A minibinder at the edge of a Roadblock/LAMTOR2 domain

The starting design was a 73-residue minibinder that laid its first strand alongside a strand of the target, a Roadblock/LAMTOR2 domain-containing protein from Verrucomicrobiaceae. All structures and binding outcomes described here were computed, not measured.

Target sequence: MNAVLIHADGTAEVVFGEFSGDLTSVAVLTQAAISALEESAGTSQIIQCHQSGACITFVRREDDSWLRVTHEAGVPAEQVREWGLKLKSNKTSGKSSISGPLRVPSLADALNIGMP

Starting design: QIYYKGYDFYYEGEPGIEYSFWEVLSEKGIFYFLGYYKNGELIFRKVPKENLYEEPYFDEKEKVMRLPIKVRQ

The predicted pose of the binder on its target:
Amino acid sequence: MNAVLIHADGTAEVVFGEFSGDLTSVAVLTQAAISALEESAGTSQIIQCHQSGACITFVRREDDSWLRVTHEAGVPAEQVREWGLKLKSNKTSGKSSISGPLRVPSLADALNIGMP
Amino acid sequence: QIYYKGYDFYYEGEPGIEYSFWEVLSEKGIFYFLGYYKNGELIFRKVPKENLYEEPYFDEKEKVMRLPIKVRQ
Repeated sequence: MNAVLIHADGTAEVVFGEFSGDLTSVAVLTQAAISALEESAGTSQIIQCHQSGACITFVRREDDSWLRVTHEAGVPAEQVREWGLKLKSNKTSGKSSISGPLRVPSLADALNIGMP
Repeated sequence: QIYYKGYDFYYEGEPGIEYSFWEVLSEKGIFYFLGYYKNGELIFRKVPKENLYEEPYFDEKEKVMRLPIKVRQ
């Protein structure tokens, strides 16, 4: 399980767990995907991508950043949103809070495998 | 009845197209999409609710999302 905060300016940071992919690449892909979906569906607050055995939930924050949470399949989007409320940017908190050697392989990393 | 399994985004998973299932909670309601890669580009196809027998659901036994699509003649 991991969480990546993708800022409106296209920068990204890991705010929970570990992300083994390229943060710049995942930020670009996420913003492009969300833009495409919102073109059809309108302004969105929660987007959930279902994969084999895993799930990626995107939660829009008040500052138009997106919290990208990789988690096991079957977790409802509302639970992910509520869990994500406690996560803070290292930029806003002024200290490093989530940056650990906790390595959890994640199917969400497949979005970047073979791309960069 | 046609459905898909949730998959990672893959380019090499032939002979069929590997789809991911996307649920979008927007100000206009809930929307469903199938996502797949073509030539390195992520493509979305909208899934209208009227094309479903029932709401998409998570199959706990197989650990996949199921999208019960109506088959049209």

Binder residues Phe21, Glu23, Leu25 and Glu27 formed backbone hydrogen bonds along the target from His50 to Thr43. Between them, Trp22 and Val24 met the target's Leu37 and Ile47, while Ser26 bonded to the backbone of its Ala41. The binder's Phe31, Phe33 and Phe44 covered the target helix from Ala33 to Ala41, and the binder's Phe58 rested on a separate target loop.

The first trial changed the binder's serine 20 to asparagine, and predicted affinity was higher. Serine had grazed the target's Cys49 and His50, and the longer amide also brushed Gln51 and Ile113. The pose shifted, so that binder Glu23 hydrogen-bonded to target His50, Lys63 made a backbone bond with target Gly53, and Val64 met target Ser52. The gain probably came from this resettling. Asn20 was carried forward.

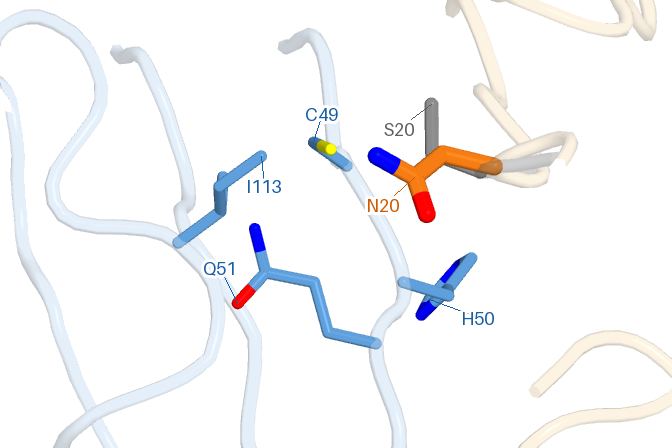
Serine 20 to asparagine near Cys49, His50, Gln51 and Ile113, with the old side chain gray, the new one orange and target residues blue. Dashes in these pictures mark polar contacts in a single prediction; the text goes by what most predictions agree on, which may be fewer bonds.

With phenylalanine 21 changed to lysine, the binder was far less likely to bind, by the model. The backbone bond to target His50 survived, but the side chain no longer lay against it. Binder Phe58 and Lys63 also lost their target contacts. A flat ring seems a better partner for histidine than a flexible, charged chain.

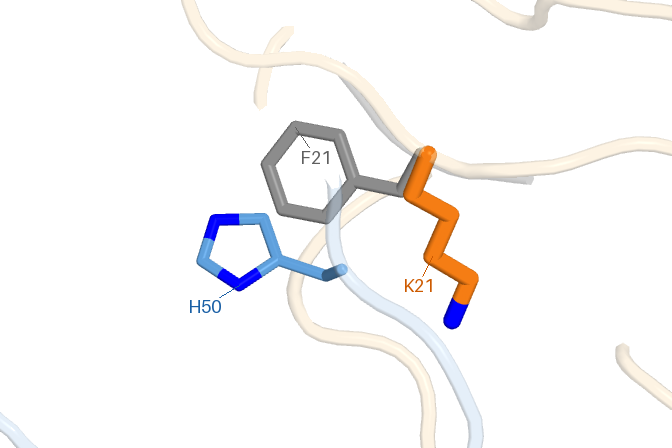
Phenylalanine 21 to lysine beside target His50.

The next trial combined leucine 25 to alanine, lysine 28 to glutamate, phenylalanine 31 to isoleucine and tyrosine 37 to aspartate, and underperformed severely in silico. Leu25, Lys28 and Phe31 had touched the target's Ile46, Gly42 and Ala41, respectively, while Tyr37 had no stable partner. The variant could not be placed reliably, and no single substitution could be blamed.

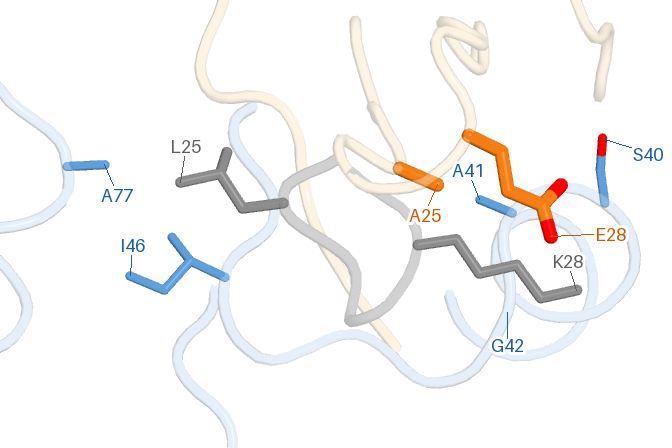
Leucine 25 to alanine and lysine 28 to glutamate, overlaid on the earlier pose near target Ala41, Gly42 and Ile46.

Changing the binder's phenylalanine 44 to arginine lowered predicted affinity. The ring had covered Ala33, Ala36 and Leu37 on the target helix, whereas arginine only skimmed the last two. Binder Val24 gained contact with target Ala41, but Glu23 lost its bond to target His50. This nonpolar patch offers little to compensate a charged group.

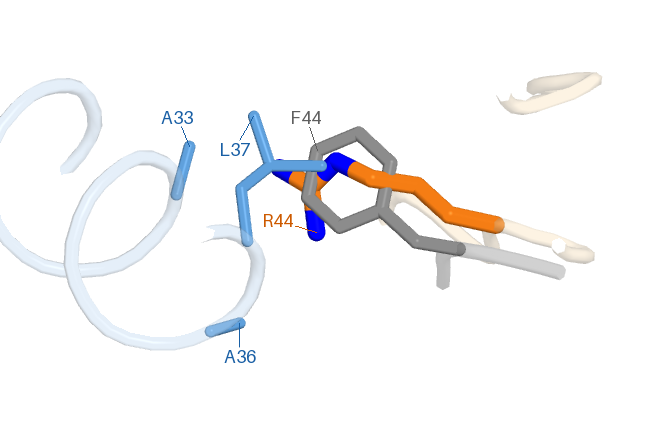
Phenylalanine 44 to arginine at target Ala33, Ala36 and Leu37.

Glutamine 1 to asparagine, serine 26 to phenylalanine, lysine 28 to phenylalanine and phenylalanine 58 to tyrosine together gave a binder predicted to bind far more weakly. No credible pose emerged. Ser26 had sat against the target's Ala41 and Ser44, bonding to the backbone of Ala41 and Thr43. A ring might not fit there, although the other substitutions could also have contributed.

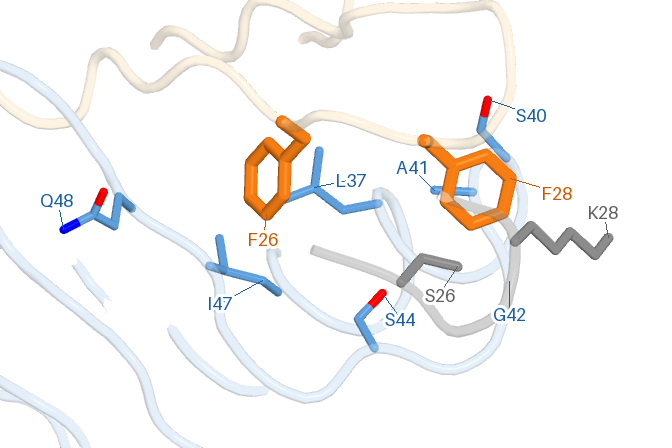
Serine 26 and lysine 28 each to phenylalanine, overlaid on the earlier pose near target Ala41, Gly42 and Ser44.

Phenylalanine 31 to methionine left predicted affinity about the same, and was not retained. Methionine covered target Ala41 as the ring had, though binder Lys28 slipped off target Gly42. A flexible hydrophobic side chain was apparently enough for this small methyl group.

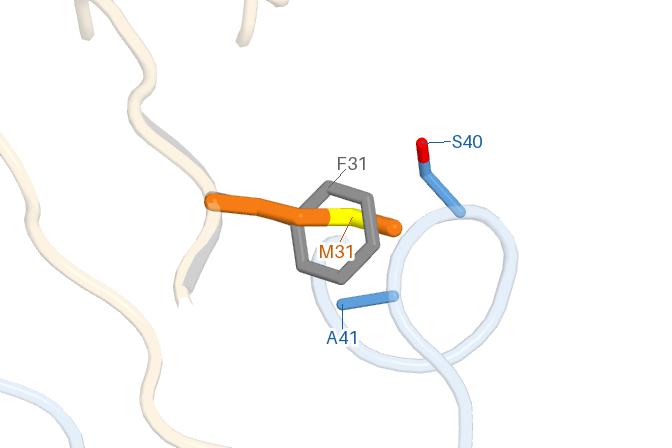
Phenylalanine 31 to methionine near target Ser40 and Ala41.

When glutamate 23 became threonine, the variant performed on a par with the best design so far in silico. Threonine preserved both the backbone pairing with target Gln48 and the hydrogen bond to His50, suggesting that a negative charge was unnecessary. Glu23 stayed.

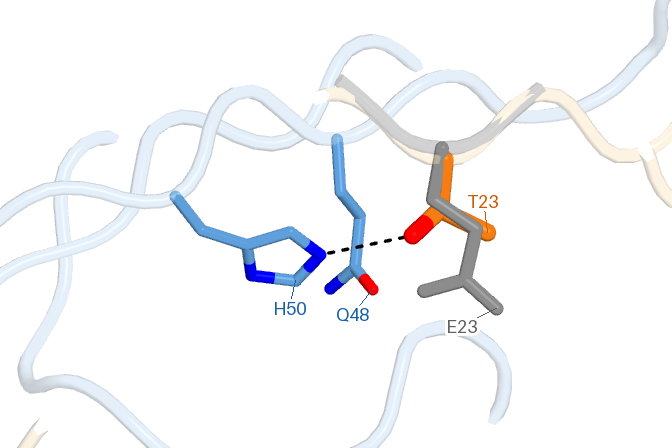
Glutamate 23 to threonine beside target Gln48 and His50.

Phenylalanine 44 to isoleucine made the design much less likely to bind, by the model. Isoleucine made only glancing contact with target Ala33 and Leu37. Binder Asn20 settled against target Gln51, but the bonds from Glu23 to target His50 and from Lys63 to target Gly53 disappeared. Hydrophobicity alone seemed insufficient without the ring's reach and breadth.

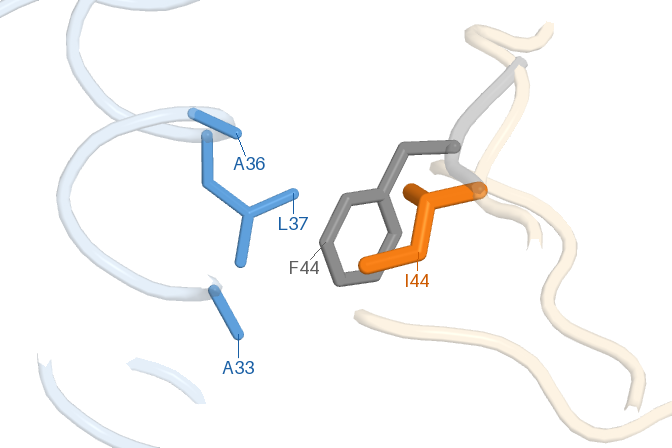
Phenylalanine 44 to isoleucine against target Ala33, Ala36 and Leu37.

Predicted affinity was far lower after tryptophan 22 was changed to lysine. The indole had spanned the target's Leu37, Ile47, Cys49 and Phe58, where helix meets sheet. Lysine reached only Leu37 and Cys49, and the neighbouring binder residues Glu23, Val24 and Ser26 lost contacts too. A slender, charged chain probably left this hydrophobic hollow underfilled.

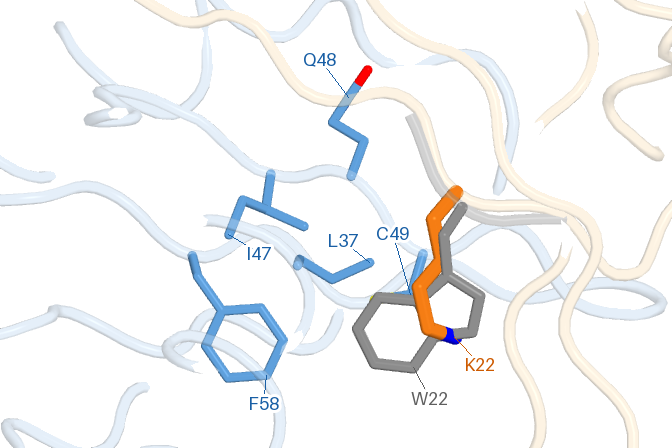
Tryptophan 22 to lysine among target Leu37, Ile47, Cys49 and Phe58.

Replacing the binder's phenylalanine 58 with leucine gave a variant that underperformed in silico. Both side chains lay on the target's Ala73 and Gly74, so the contacts did not explain the difference. A flat ring may simply cover such a shallow surface better.

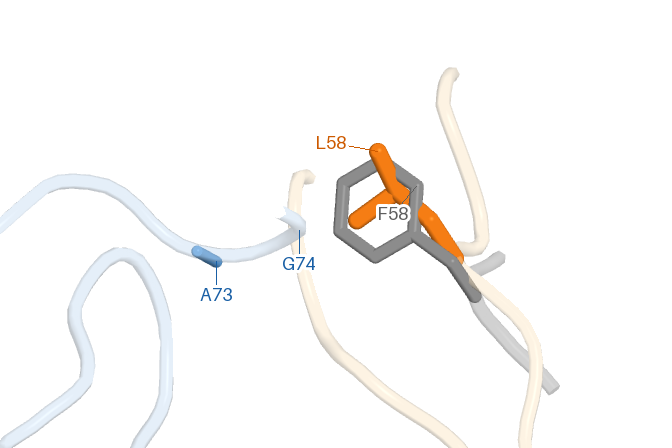
Phenylalanine 58 to leucine over target Ala73 and Gly74.

Leucine 25 to glutamate, isoleucine 43 to lysine, lysine 46 to glutamate and asparagine 51 to aspartate came together, and the binder was predicted to bind more tightly. Glu25 kept leucine's backbone bonds to target Gln45 and Ile46 and still leaned on Ile46, presumably through its methylene groups. Binder position 46 still just reached target Ser40, while positions 43 and 51 had no lasting target contact. These unchanged contacts did not account for the gain, and no substitution could be credited alone. All four were carried forward.

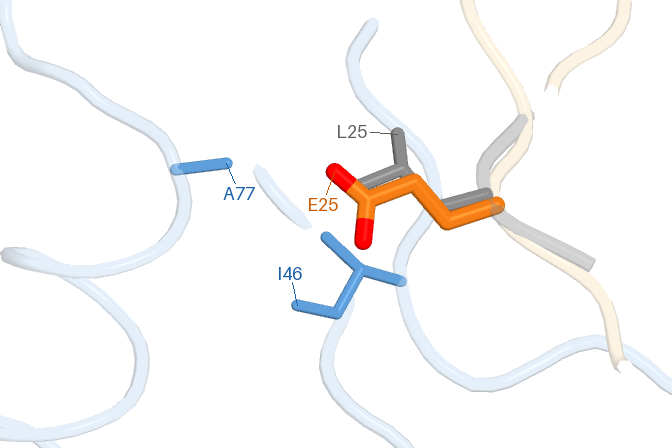
Leucine 25 to glutamate near target Ile46 and Ala77.

A trial of phenylalanine 21 to lysine, glutamate 23 to aspartate, glutamate 25 to valine and phenylalanine 44 to tyrosine yielded much lower predicted affinity. The substituted strand residues kept their partners, with Lys21 this time lying against target His50. Tyr44 bonded to the backbone of target Ala36 but lost Ala33, and binder Val64 left target Ser52. Lys21 was a plausible contributor, given its earlier result, but was not isolated here.

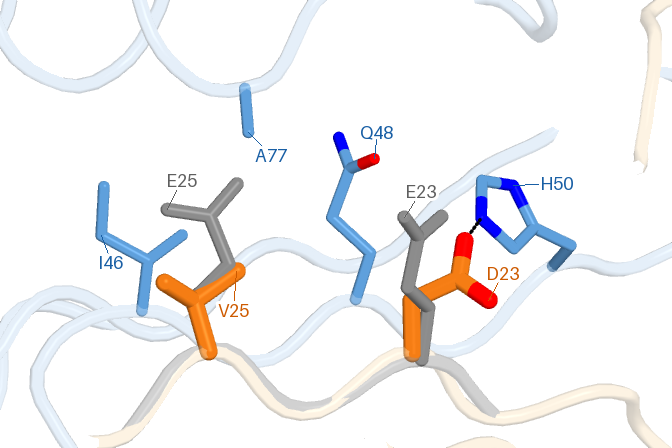
Glutamate 25 to valine and glutamate 23 to aspartate along target Ile46, Gln48 and His50.

With serine 26 changed to glutamate, the binder was predicted to bind far more weakly. The hydrogen bond to the backbone of target Ala41 vanished, and glutamate made only light contact with Ala41, Thr43 and Ser44. The pose moved, separating binder Glu27 from target Thr43 and Lys28 from target Gly42. This turn appears to need a small hydrogen-bond donor, and glutamate is neither small nor a donor.

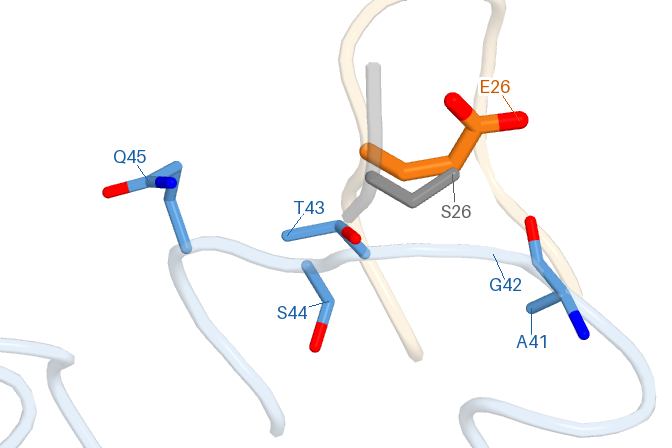
Serine 26 to glutamate beside target residues Ala41 to Gln45.

Tryptophan 22 to leucine, lysine 28 to isoleucine, phenylalanine 44 to methionine and phenylalanine 58 to histidine jointly underperformed by a wide margin in silico. Of tryptophan's target partners, Leu22 kept only Cys49. Ile28 moved from target Gly42 to Ala41, Met44 held the helix and reached target Leu111, and His58 lost target Gly74. The emptier hollow around position 22 was a likely cost, though its share could not be separated.

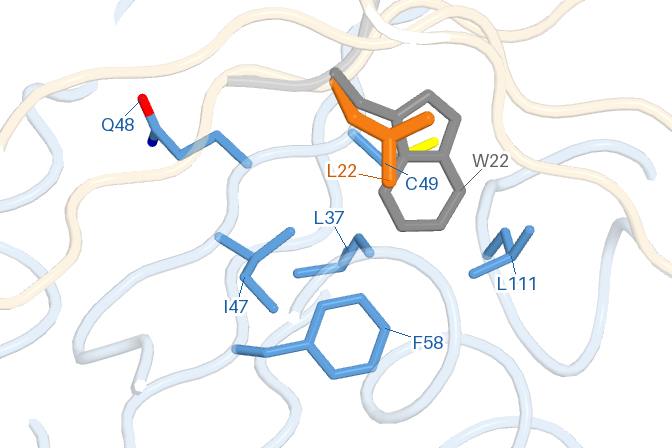
Tryptophan 22 to leucine among target Leu37, Ile47, Cys49 and Phe58.

The binder's phenylalanine 58 to glutamine was less likely to bind, by the model. Glutamine touched target Gly74 but lost Ala73, and binder Glu23 no longer bonded to target His50. Like the leucine result, this suggested that the loop favors a broad nonpolar face.

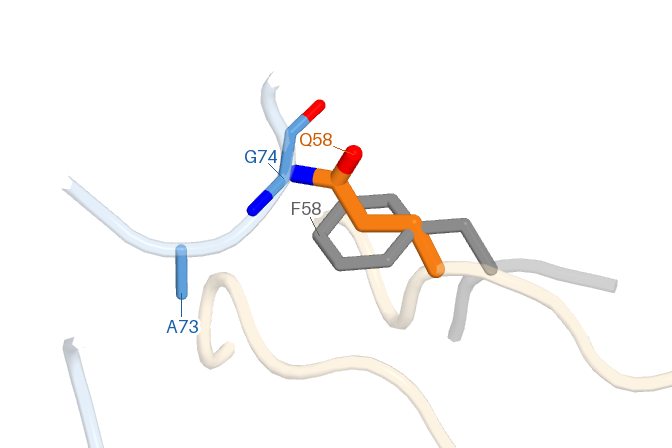
Phenylalanine 58 to glutamine over target Ala73 and Gly74.

Glutamine 1 to glutamate, glutamate 23 to tyrosine, phenylalanine 44 to leucine and valine 64 to isoleucine in combination lowered predicted affinity. Position 1 stayed clear of the target. Tyr23 lay against target Gln48 but gave up the His50 bond, Leu44 lost target Ala33, and Trp22 lost the target's Phe58. New contacts, including Ile64 with target Gln51 and Asn20 with the target His50 backbone, apparently did not compensate.

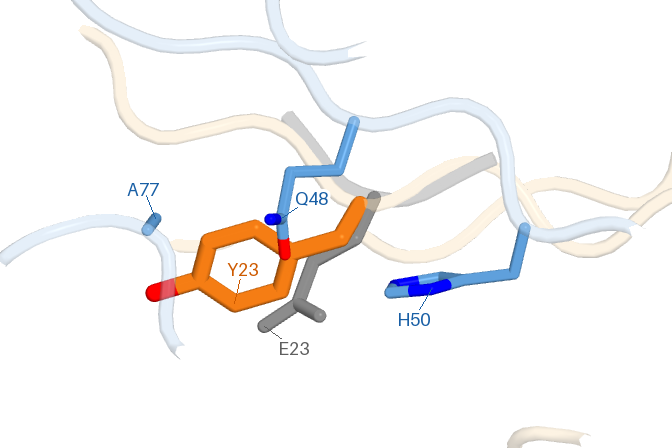
Glutamate 23 to tyrosine near target Gln48 and His50.

After methionine 65 was changed to tyrosine, the binder was predicted to bind more weakly. Both residues rested against target His50, but with tyrosine present, that histidine lost its hydrogen bond to binder Glu23. The rigid ring may have disturbed a site that flexible methionine accommodated.

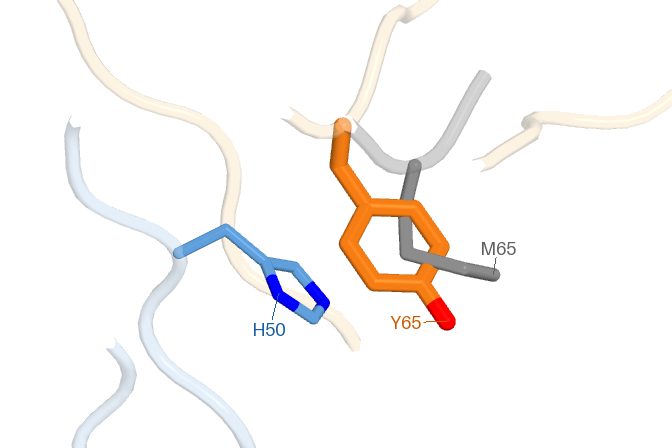
Methionine 65 to tyrosine beside target His50.

The best design overall carried Asn20, Glu25, Lys43, Glu46 and Asp51. Its predicted affinity was far higher than that of the starting design, and its interface was modelled with confidence.

Final design: QIYYKGYDFYYEGEPGIEYNFWEVESEKGIFYFLGYYKNGELKFREVPKEDLYEEPYFDEKEKVMRLPIKVRQ

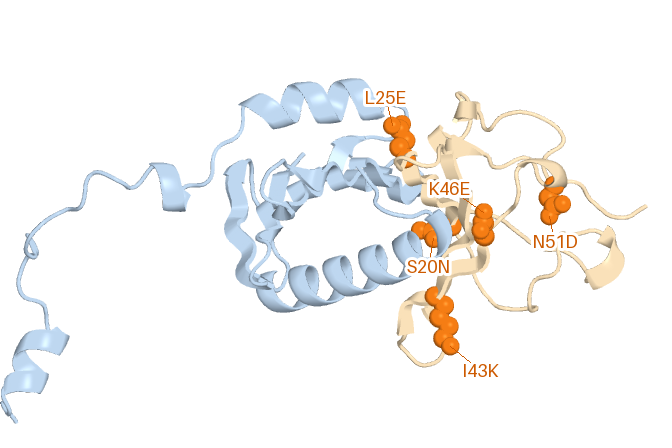
The final complex, with the target pale blue, the binder pale orange and side chains that differ from the start as orange spheres.

Against this target, the predictions favor a binder strand paired from Thr43 to His50 and backed by large aromatic side chains. On the binder, that means tryptophan at 22 for the hollow between helix and sheet, and phenylalanine at 21 for target His50, at 44 for the helix and at 58 for the Ala73 and Gly74 loop. They also favor a small donor, serine, at 26, asparagine over serine at 20 and methionine over tyrosine at 65.

The predictions leave room for glutamate or threonine at binder position 23, both able to bond to target His50, for phenylalanine or methionine at 31, and for glutamate at 25 in the combination tried. They argue against charged or smaller replacements for the aromatics at 21, 22, 44 and 58, and against bulk or charge at 26.